User: The target is the phage gp6-like head-tail connector protein from Brucella, and the site is a largely helical surface where hydrophobic side chains lie among charges of both signs. How does a nanobody cover the greasy parts without stranding a charge away from water?

Target sequence: MAVDLDRLKRHLRIEFDDEDTELEGYLAAAQGSALRYMNRDAVPAGAEAEVDAAILLIAGDLHENRERQSTVELFENRSARWLLDPYRLLRV

Starting nanobody: QVQLVESGGGLVQAGGSLRLSCAASGFTLDYYLVAWFRRAPGKEREFVAAIIVIGGSTFYTDSVKGRFTISRDHAKNTVSLQMNSLRPEDTAVYYCAAVYLKDDPPSQPPYWGQGTRVTVSA

In silico complex, binder last:
């Protein structure tokens, strides 16, 4: 995964280290969400850039919504879904 | 009226450079992810590069890393793709697309431009 803590912090405009453990957790959760959405165990070859972009967007959403109580689908990022959709494995 | 328009395509020799532009009208790109895709004759459309406009984060497919640079211009409301060290295999119609970053209520589909042709001769 090319999306690391520093990239996430730049994306969120966070300049301090107070939340580093939580942010690492968001990155891990975002990666898991992307893989579950694609129905895959690993990032497909050639999809790395699109999946990395989706991970950054999902992690940003997790941070933005960390204090919210919502019954809406946990993964509601349209741009992340758009990036991942070509790589979804369908179960008929 | 919402529109994305690509420009900057053309014919260039291998090793040359082109700069593509994606201009938005009717909306600001600030709240969008903008991506470039390309379709070569007889092939499926493939991802090339993306930028998350407000934060400036960029992403590139492996075959273009180090040769292509995606960038934004807030004042002109454009996203550009600087293509250096071009190769015949870069020959394609290039499309820009914009997708809204927020997942608010039923919203716009991704916007697509009409495409600009890039031909790289040997």
């Amino acid at each position: 995964m090319a999306v690391d803590l520093d990239r996430l912090k730049r994306h969120l405009r966070i300049e301090f280290d107070d939340e580093d453990t939580e942010l690492e957790g968001y990155l891990a959760a975002a990666q898991g969400s992307a893989l579950r959405y694609m129905n895959r165990d690993a990032v497909p070859a050639g999809a790395e850039a699109e999946v990395d972009a989706a991970i950054l967007l999902i992690a940003g959403d997790l941070h933005e919504n960390r204090e919210r109580q919502s019954t809406v689908e946990l993964f509601e990022n349209r741009s992340a879904r758009w990036l991942l959709d070509p790589y979804r494995l369908l179960r008929v | 009226q919402v529109q994305l328009v690509e420009s900057g395509g053309g014919l260039v020799q291998a090793g040359g450079s082109l700069r593509l532009s994606c201009a938005a009208s009717g909306f600001t790109l600030d709240y969008y992810l903008v991506a470039w895709f390309r379709r070569a004759p007889g092939k499926e459309r493939e991802f090339v590069a993306a930028i998350i406009v407000i934060g400036g984060s960029t992403f590139y497919t492996d075959s273009v890393k180090g040769r292509f640079t995606i960038s934004r211009d807030h004042a002109k409301n454009t996203v550009s793709l600087q293509m250096n060290s071009l190769r015949p295999e870069d020959t394609a119609v290039y499309y820009c697309a914009a997708v809204y970053l927020k997942d608010d209520p039923p919203s716009q589909p991704p916007y697509w431009g009409q495409g600009t042709r890039v031909t790289v001769s040997a």

Expert: We can compare each candidate with the best design so far, called the reference. The structures and binding effects here are all inferred by computation, not observed. Numbering runs sequentially along each chain, without an antibody scheme.

User: Predict the outcome of Q108D on complex formation.

Expert: It is predicted to be essentially unaffected, so the reference stays. In the binder's CDR3, Gln108 only grazes target Arg78. Aspartate adds a backbone hydrogen bond to that arginine, without evident benefit.

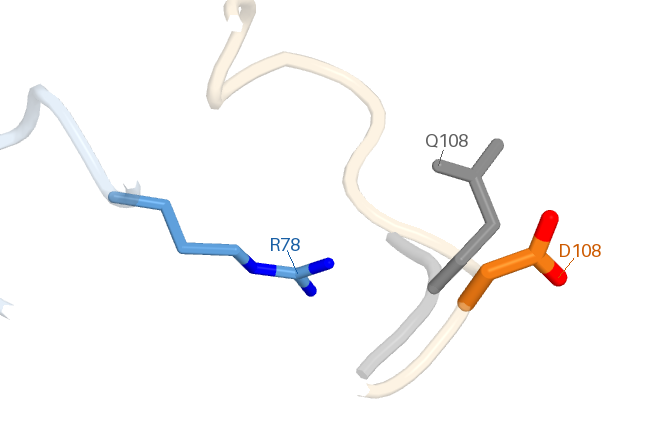
Q108D near target Arg78, with the old side chain gray, the new one orange and target residues blue. Here and below, any dashes link polar atoms that lie close in one sampled model; the text counts only contacts that most of the models share.

User: How does V99L compare with the reference in affinity?

Expert: Its predicted affinity falls short. CDR3's Val99 rests against target Arg78, Ser79 and Trp82. Leucine trades Arg78 for target Leu83, and binder Tyr100 gains a backbone hydrogen bond, but binder Leu33, Ala35 and Ile52 lose packing. The longer side chain may prop the surfaces apart.

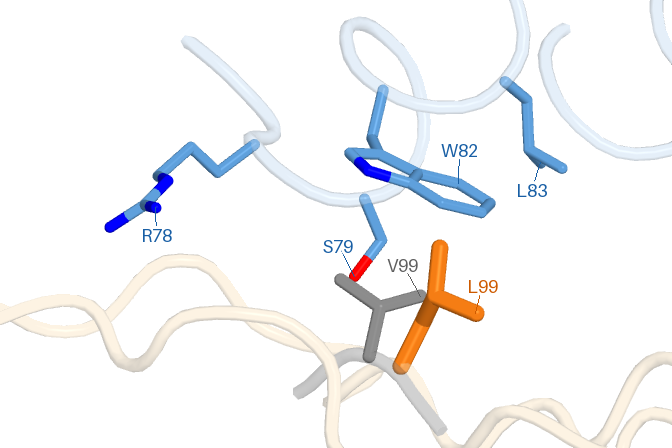
V99L beside target Arg78, Ser79, Trp82 and Leu83.

User: Evaluate I52N against the reference.

Expert: It probably underperforms by a wide margin. CDR2's Ile52 packs against target His11 and Leu57, whereas the candidate cannot be placed reliably on the target. A polar amide is presumably a poor substitute for hydrocarbon on this patch.

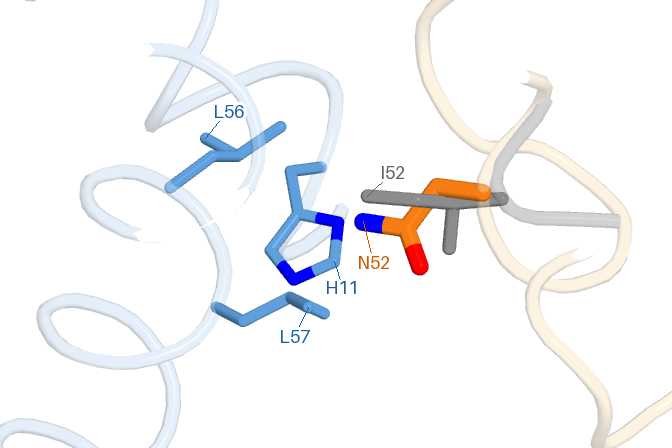
I52N laid onto the earlier pose, near target His11, Leu56 and Leu57.

User: Is I54R good or bad news for binding?

Expert: Good news, by prediction, and this candidate becomes the reference. CDR2's Ile54 has a backbone hydrogen bond to target Arg13, while arginine merely brushes that residue. The contacts do not explain the gain.

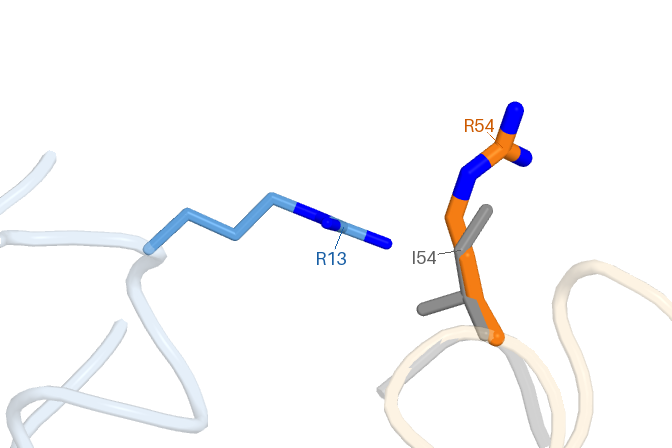
I54R beside target Arg13.

User: Does Q108E strengthen the binder's hold?

Expert: No, predicted binding stays roughly where it was. Neither glutamine nor glutamate keeps a lasting target contact at this CDR3 position, so the added charge has no partner.

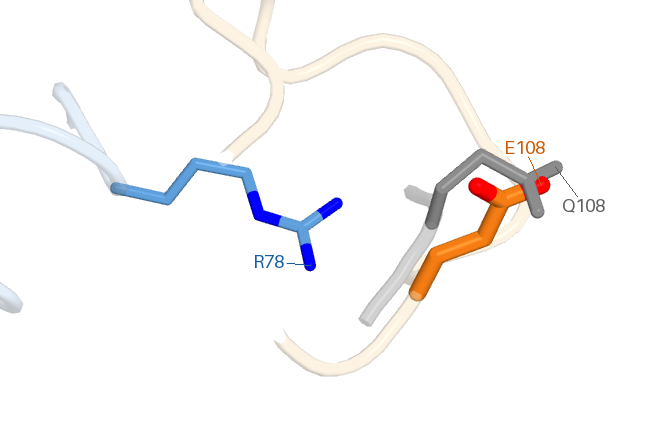
Q108E with target Arg78.

User: Predict the outcome of S57D+V99A+Q108P+P109V on complex formation.

Expert: It is predicted to be favoured, and all four replacements enter the reference. In CDR2, Ser57 only skims the target, whereas Asp57 forms a salt bridge with target Arg7. In CDR3, Ala99 keeps valine's contacts with target Ser79 and Trp82, and a light touch on target Arg78 passes from position 109 to 108.

Binder Tyr100 and Leu101 gain backbone hydrogen bonds to target Ser79 and Asn77, although some packing is lost elsewhere and binder Arg54 nears the like charge of target Arg13. The salt bridge and a better-seated loop are plausible causes, but no replacement is tested alone.

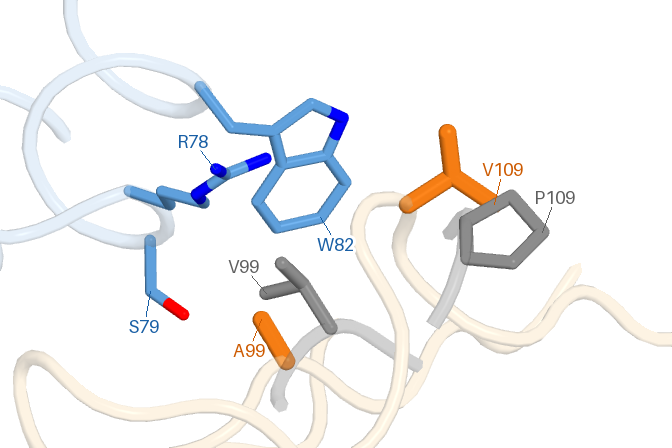
V99A+P109V with target Arg78, Ser79 and Trp82.

User: How does the affinity of A97S+L101T compare?

Expert: It is expected to fall short of the reference. In CDR3, Ser97 still lies against target Trp82, and Thr101 keeps the backbone bond to target Asn77 while adding contact with target Leu57. No lost contact explains the drop, though shielding new hydroxyls from water may be costly.

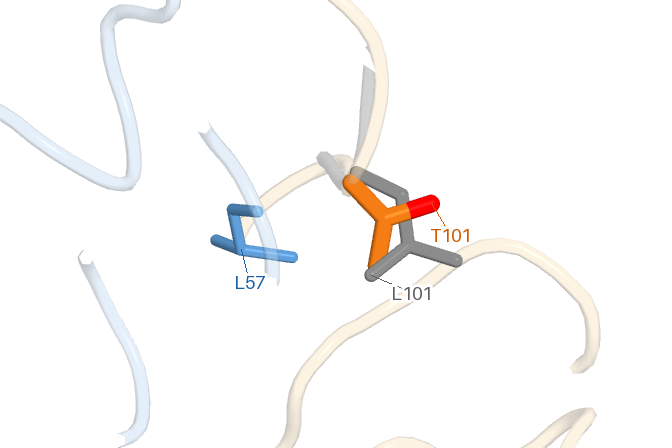
L101T beside target Leu57.

User: Evaluate how D103N affects this binder.

Expert: It probably matches the reference. CDR3's Asp103 sits near another negative charge, target Asp61. Asparagine removes that pairing and packs against target Asp61 and Asn77, so the repulsion seems to cost little.

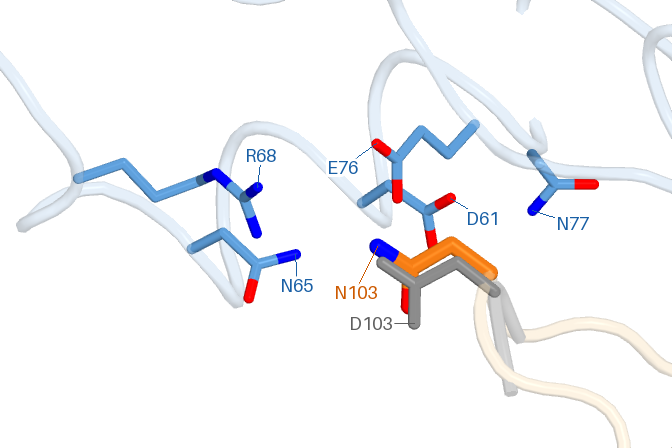
D103N among target Asp61, Asn65, Arg68, Glu76 and Asn77.

User: Is R54D good or bad news for binding?

Expert: Neither, in the prediction, so the binder keeps Arg54. Aspartate turns a like-charge pairing with target Arg13 into a salt bridge. That opposite charges fare alike suggests a water-exposed position, where charge interactions are screened.

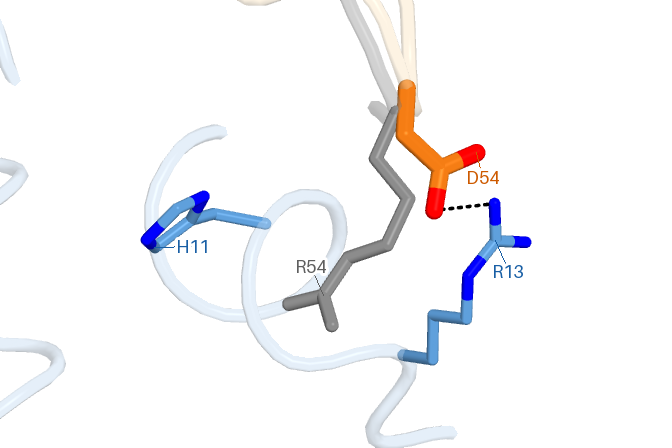
R54D near target His11 and Arg13.

User: Does D30R tighten the hold on the target?

Expert: No, modelled binding is about the same. This CDR1 position makes no persistent target contact with either charge.

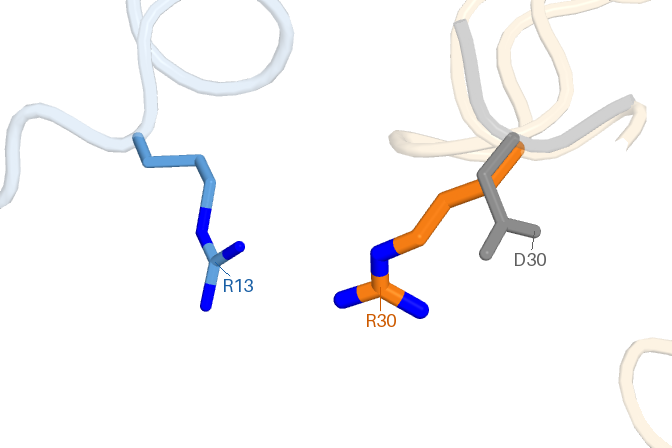
D30R with target Arg13.

User: Predict how I52Q+T58N+K102T+P108L affects complex formation.

Expert: It is predicted to be strongly disfavoured, and no dependable bound structure emerges. In the reference, binder Ile52 packs against target His11 and Leu56, binder Thr58 has a backbone bond to target Arg7, binder Lys102 pairs with target Glu64, and binder Pro108 grazes target Arg78. An amide at 52 echoes I52N, and threonine cannot keep the salt bridge, but the causes cannot be separated.

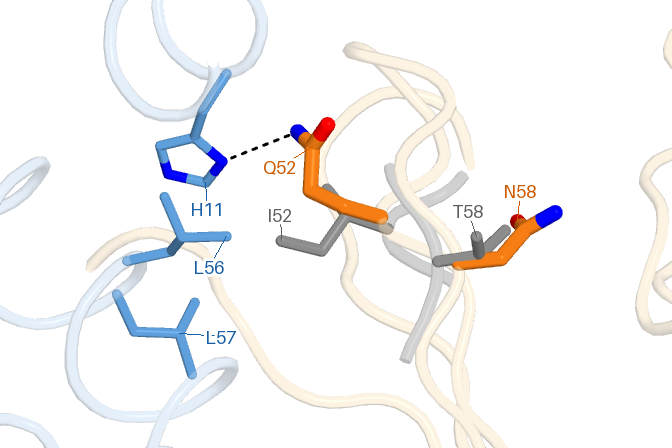
I52Q+T58N with target His11, Leu56 and Leu57.

User: How does L33F+F59Y+A97L+P110E compare in affinity?

Expert: Its computed affinity falls far short, with no trustworthy placement on the target. In the reference, CDR1's Leu33 lightly touches target Ala53, Leu57 and Leu83, CDR2's Phe59 covers target Asp52 and Ala53, and CDR3's Ala97 and Pro110 meet target Trp82. Added bulk could crowd these surfaces, and glutamate would bring a charge against the tryptophan ring.

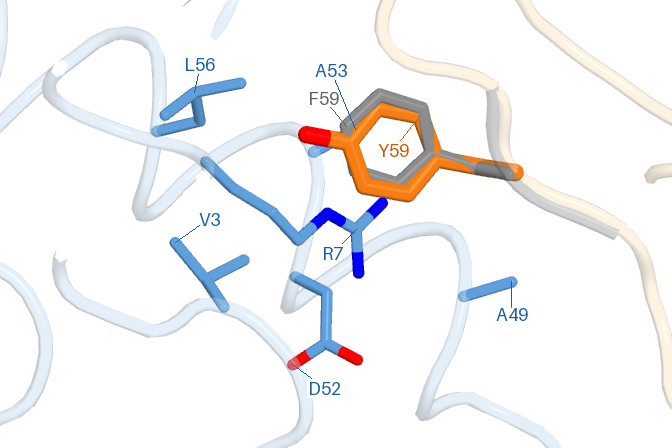
F59Y laid onto the earlier pose, with target residues including Arg7, Asp52, Ala53 and Leu56.

User: Evaluate L33V+D57Y against the reference.

Expert: It probably underperforms severely, and its bound arrangement is uncertain. Tyrosine cannot reproduce the salt bridge from binder Asp57 to target Arg7, while valine shortens binder Leu33, which already scarcely reaches the target. Either could contribute.

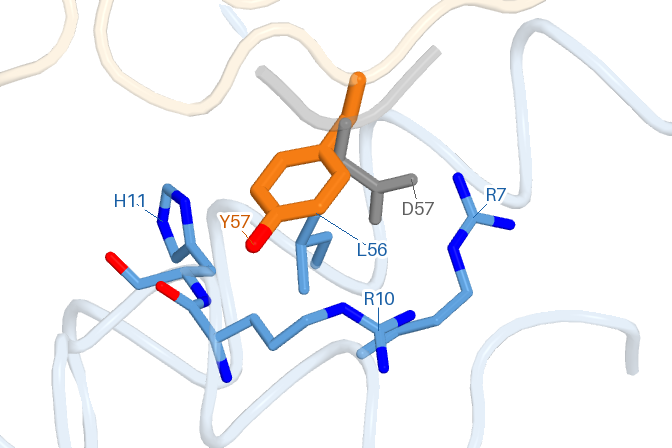
D57Y with target Arg7, Arg10, His11 and Leu56.

User: Is R54I+D104S+P105D+P110A good or bad news for binding?

Expert: Bad news, according to the prediction. Binder Ile54 lies against target Arg13, but undoes an earlier favourable replacement. In CDR3, position 104 stays out of contact, Asp105 loosens proline's packing against target Arg78, and Ala110 still meets target Trp82. Binder Val109 gains packing while binder Ala99 loses target Ser79, suggesting that the loop shifts.

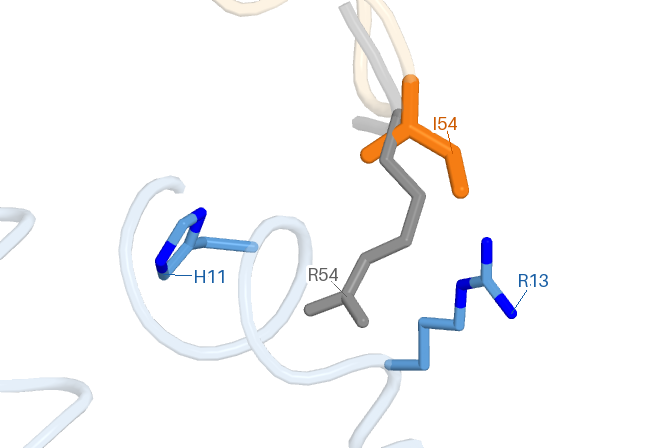
R54I near target His11 and Arg13.

User: Does R54N+P110N strengthen the binder's hold?

Expert: No, predicted binding gets much weaker. Binder Asn54 hydrogen-bonds to target Arg13, binder Asn110 still contacts target Trp82, and binder Asp103 gains a salt bridge to target Arg78, so the contacts do not account for the loss. Giving up proline's rigid, nonpolar ring is one possible cause.

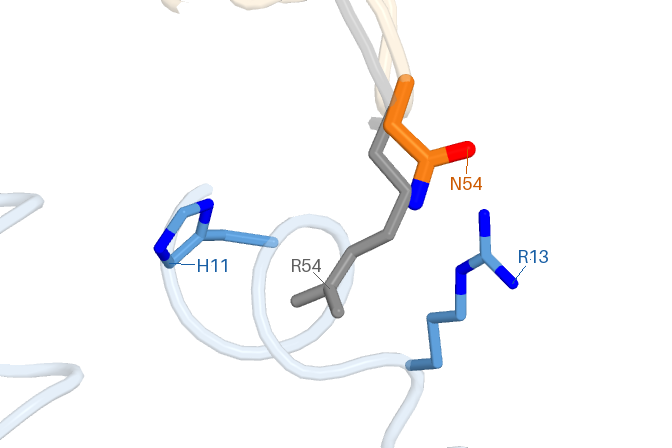
R54N near target His11 and Arg13.

User: Predict the outcome of D57W+K102I on complex formation.

Expert: It is predicted to be heavily disfavoured, with no reliable model of the complex. Hydrophobic side chains replace the binder's salt-bridge partners for target Arg7 and Glu64, which may leave those charges covered but unpaired.

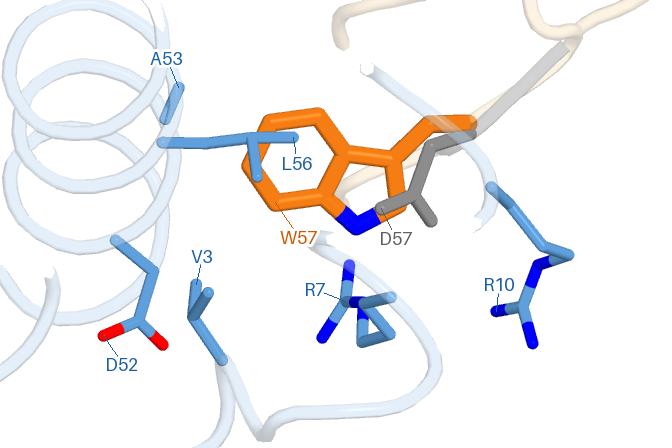
D57W laid onto the earlier pose, with target residues including Arg7, Arg10, Asp52 and Leu56.

User: How does A99V+Y100G+P106S+P110A compare in affinity?

Expert: It is expected to fall below the reference. These CDR3 positions keep their roles: Val99 and Ala110 against target Trp82, Gly100 bonded through the backbone to target Ser79, and Ser106 out of contact. The loop gains contacts with target Arg78 but loses its backbone bond to target Asn77. Adding glycine and removing prolines may make it costlier to hold in shape.

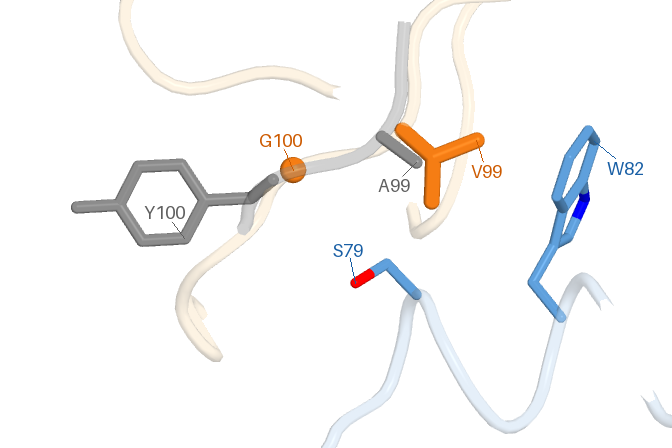
A99V+Y100G beside target Ser79 and Trp82.

User: Evaluate how I52V+Y100P affects this binder.

Expert: It probably outperforms the reference, and takes its place. Binder Val52 touches target His11 and Leu56 more lightly than isoleucine but remains nonpolar. Binder Pro100 keeps the backbone bond to target Ser79. Meanwhile, binder Asp103 leaves target Asp61 for a salt bridge with target Arg78, to which binder Ser107 adds a backbone bond. Proline may preset the loop's shape, though neither replacement is isolated.

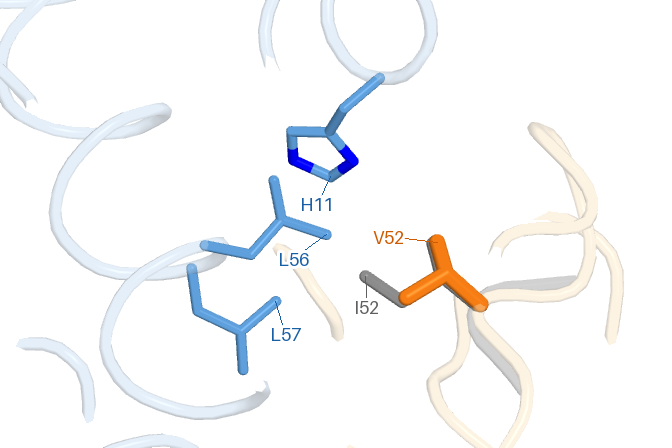
I52V beside target His11, Leu56 and Leu57.

User: Is P110S good or bad news for binding?

Expert: It is predicted to be very bad news. Binder Ser110 stays against target Trp82 and hydrogen-bonds to it and to target Ser79, and some packing appears elsewhere. However, CDR3 loses the backbone bonds of Pro100 and Leu101, along with Lys102's salt bridge to target Glu64. This single replacement suggests that Pro110 positions the rest of the loop.

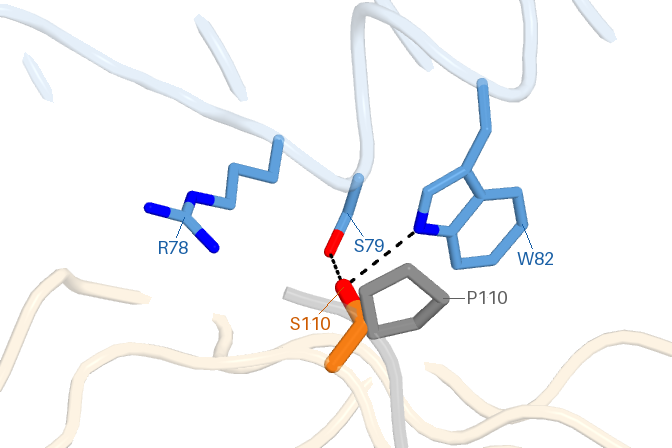
P110S with the old binder laid onto the new pose, near target Arg78, Ser79 and Trp82.

User: Which design comes out best overall?

Expert: The one carrying I52V+I54R+S57D+V99A+Y100P+Q108P+P109V. It is predicted to bind far better than the starting nanobody, and its interface is modelled with confidence.

Final sequence: QVQLVESGGGLVQAGGSLRLSCAASGFTLDYYLVAWFRRAPGKEREFVAAIVVRGGDTFYTDSVKGRFTISRDHAKNTVSLQMNSLRPEDTAVYYCAAAPLKDDPPSPVPYWGQGTRVTVSA

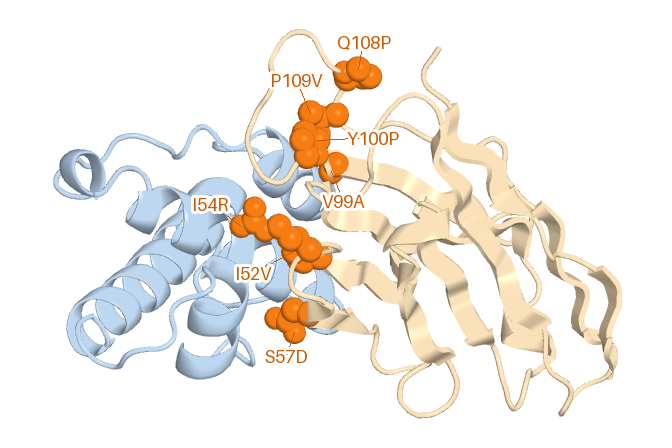
The whole final complex, with the target pale blue, the binder pale orange and side chains that differ from the start as orange spheres.

User: What does this target want from a binder?

Expert: The predictions favour a nonpolar cradle for target Trp82, built from the binder's framework Phe37 and Trp112 and CDR3's Ala97, Ala99 and Pro110. Small side chains appear to suit 97 and 99, and every candidate that replaces Pro110 fares worse. Binder Phe47 and Phe59 add aromatic cover over the target helix running through Ala49 and Leu56, while binder position 52 does best with isoleucine or valine.

Around this core, the favoured design pairs binder Asp57, Lys102 and Asp103 with target Arg7, Glu64 and Arg78, respectively, and binder Pro100 and Leu101 make backbone bonds to target Ser79 and Asn77. Binder position 54 accepts either charge, and new charges at 30 or 108 bring no predicted gain.

The predictions argue against an amide at binder position 52, leucine at 99 and the loss of Pro110. They also discourage giving up Asp57 or Lys102, though that evidence comes only from combined replacements. An extra hydrogen bond or salt bridge is no guarantee of better predicted binding, particularly when it disturbs how CDR3 sits on the target.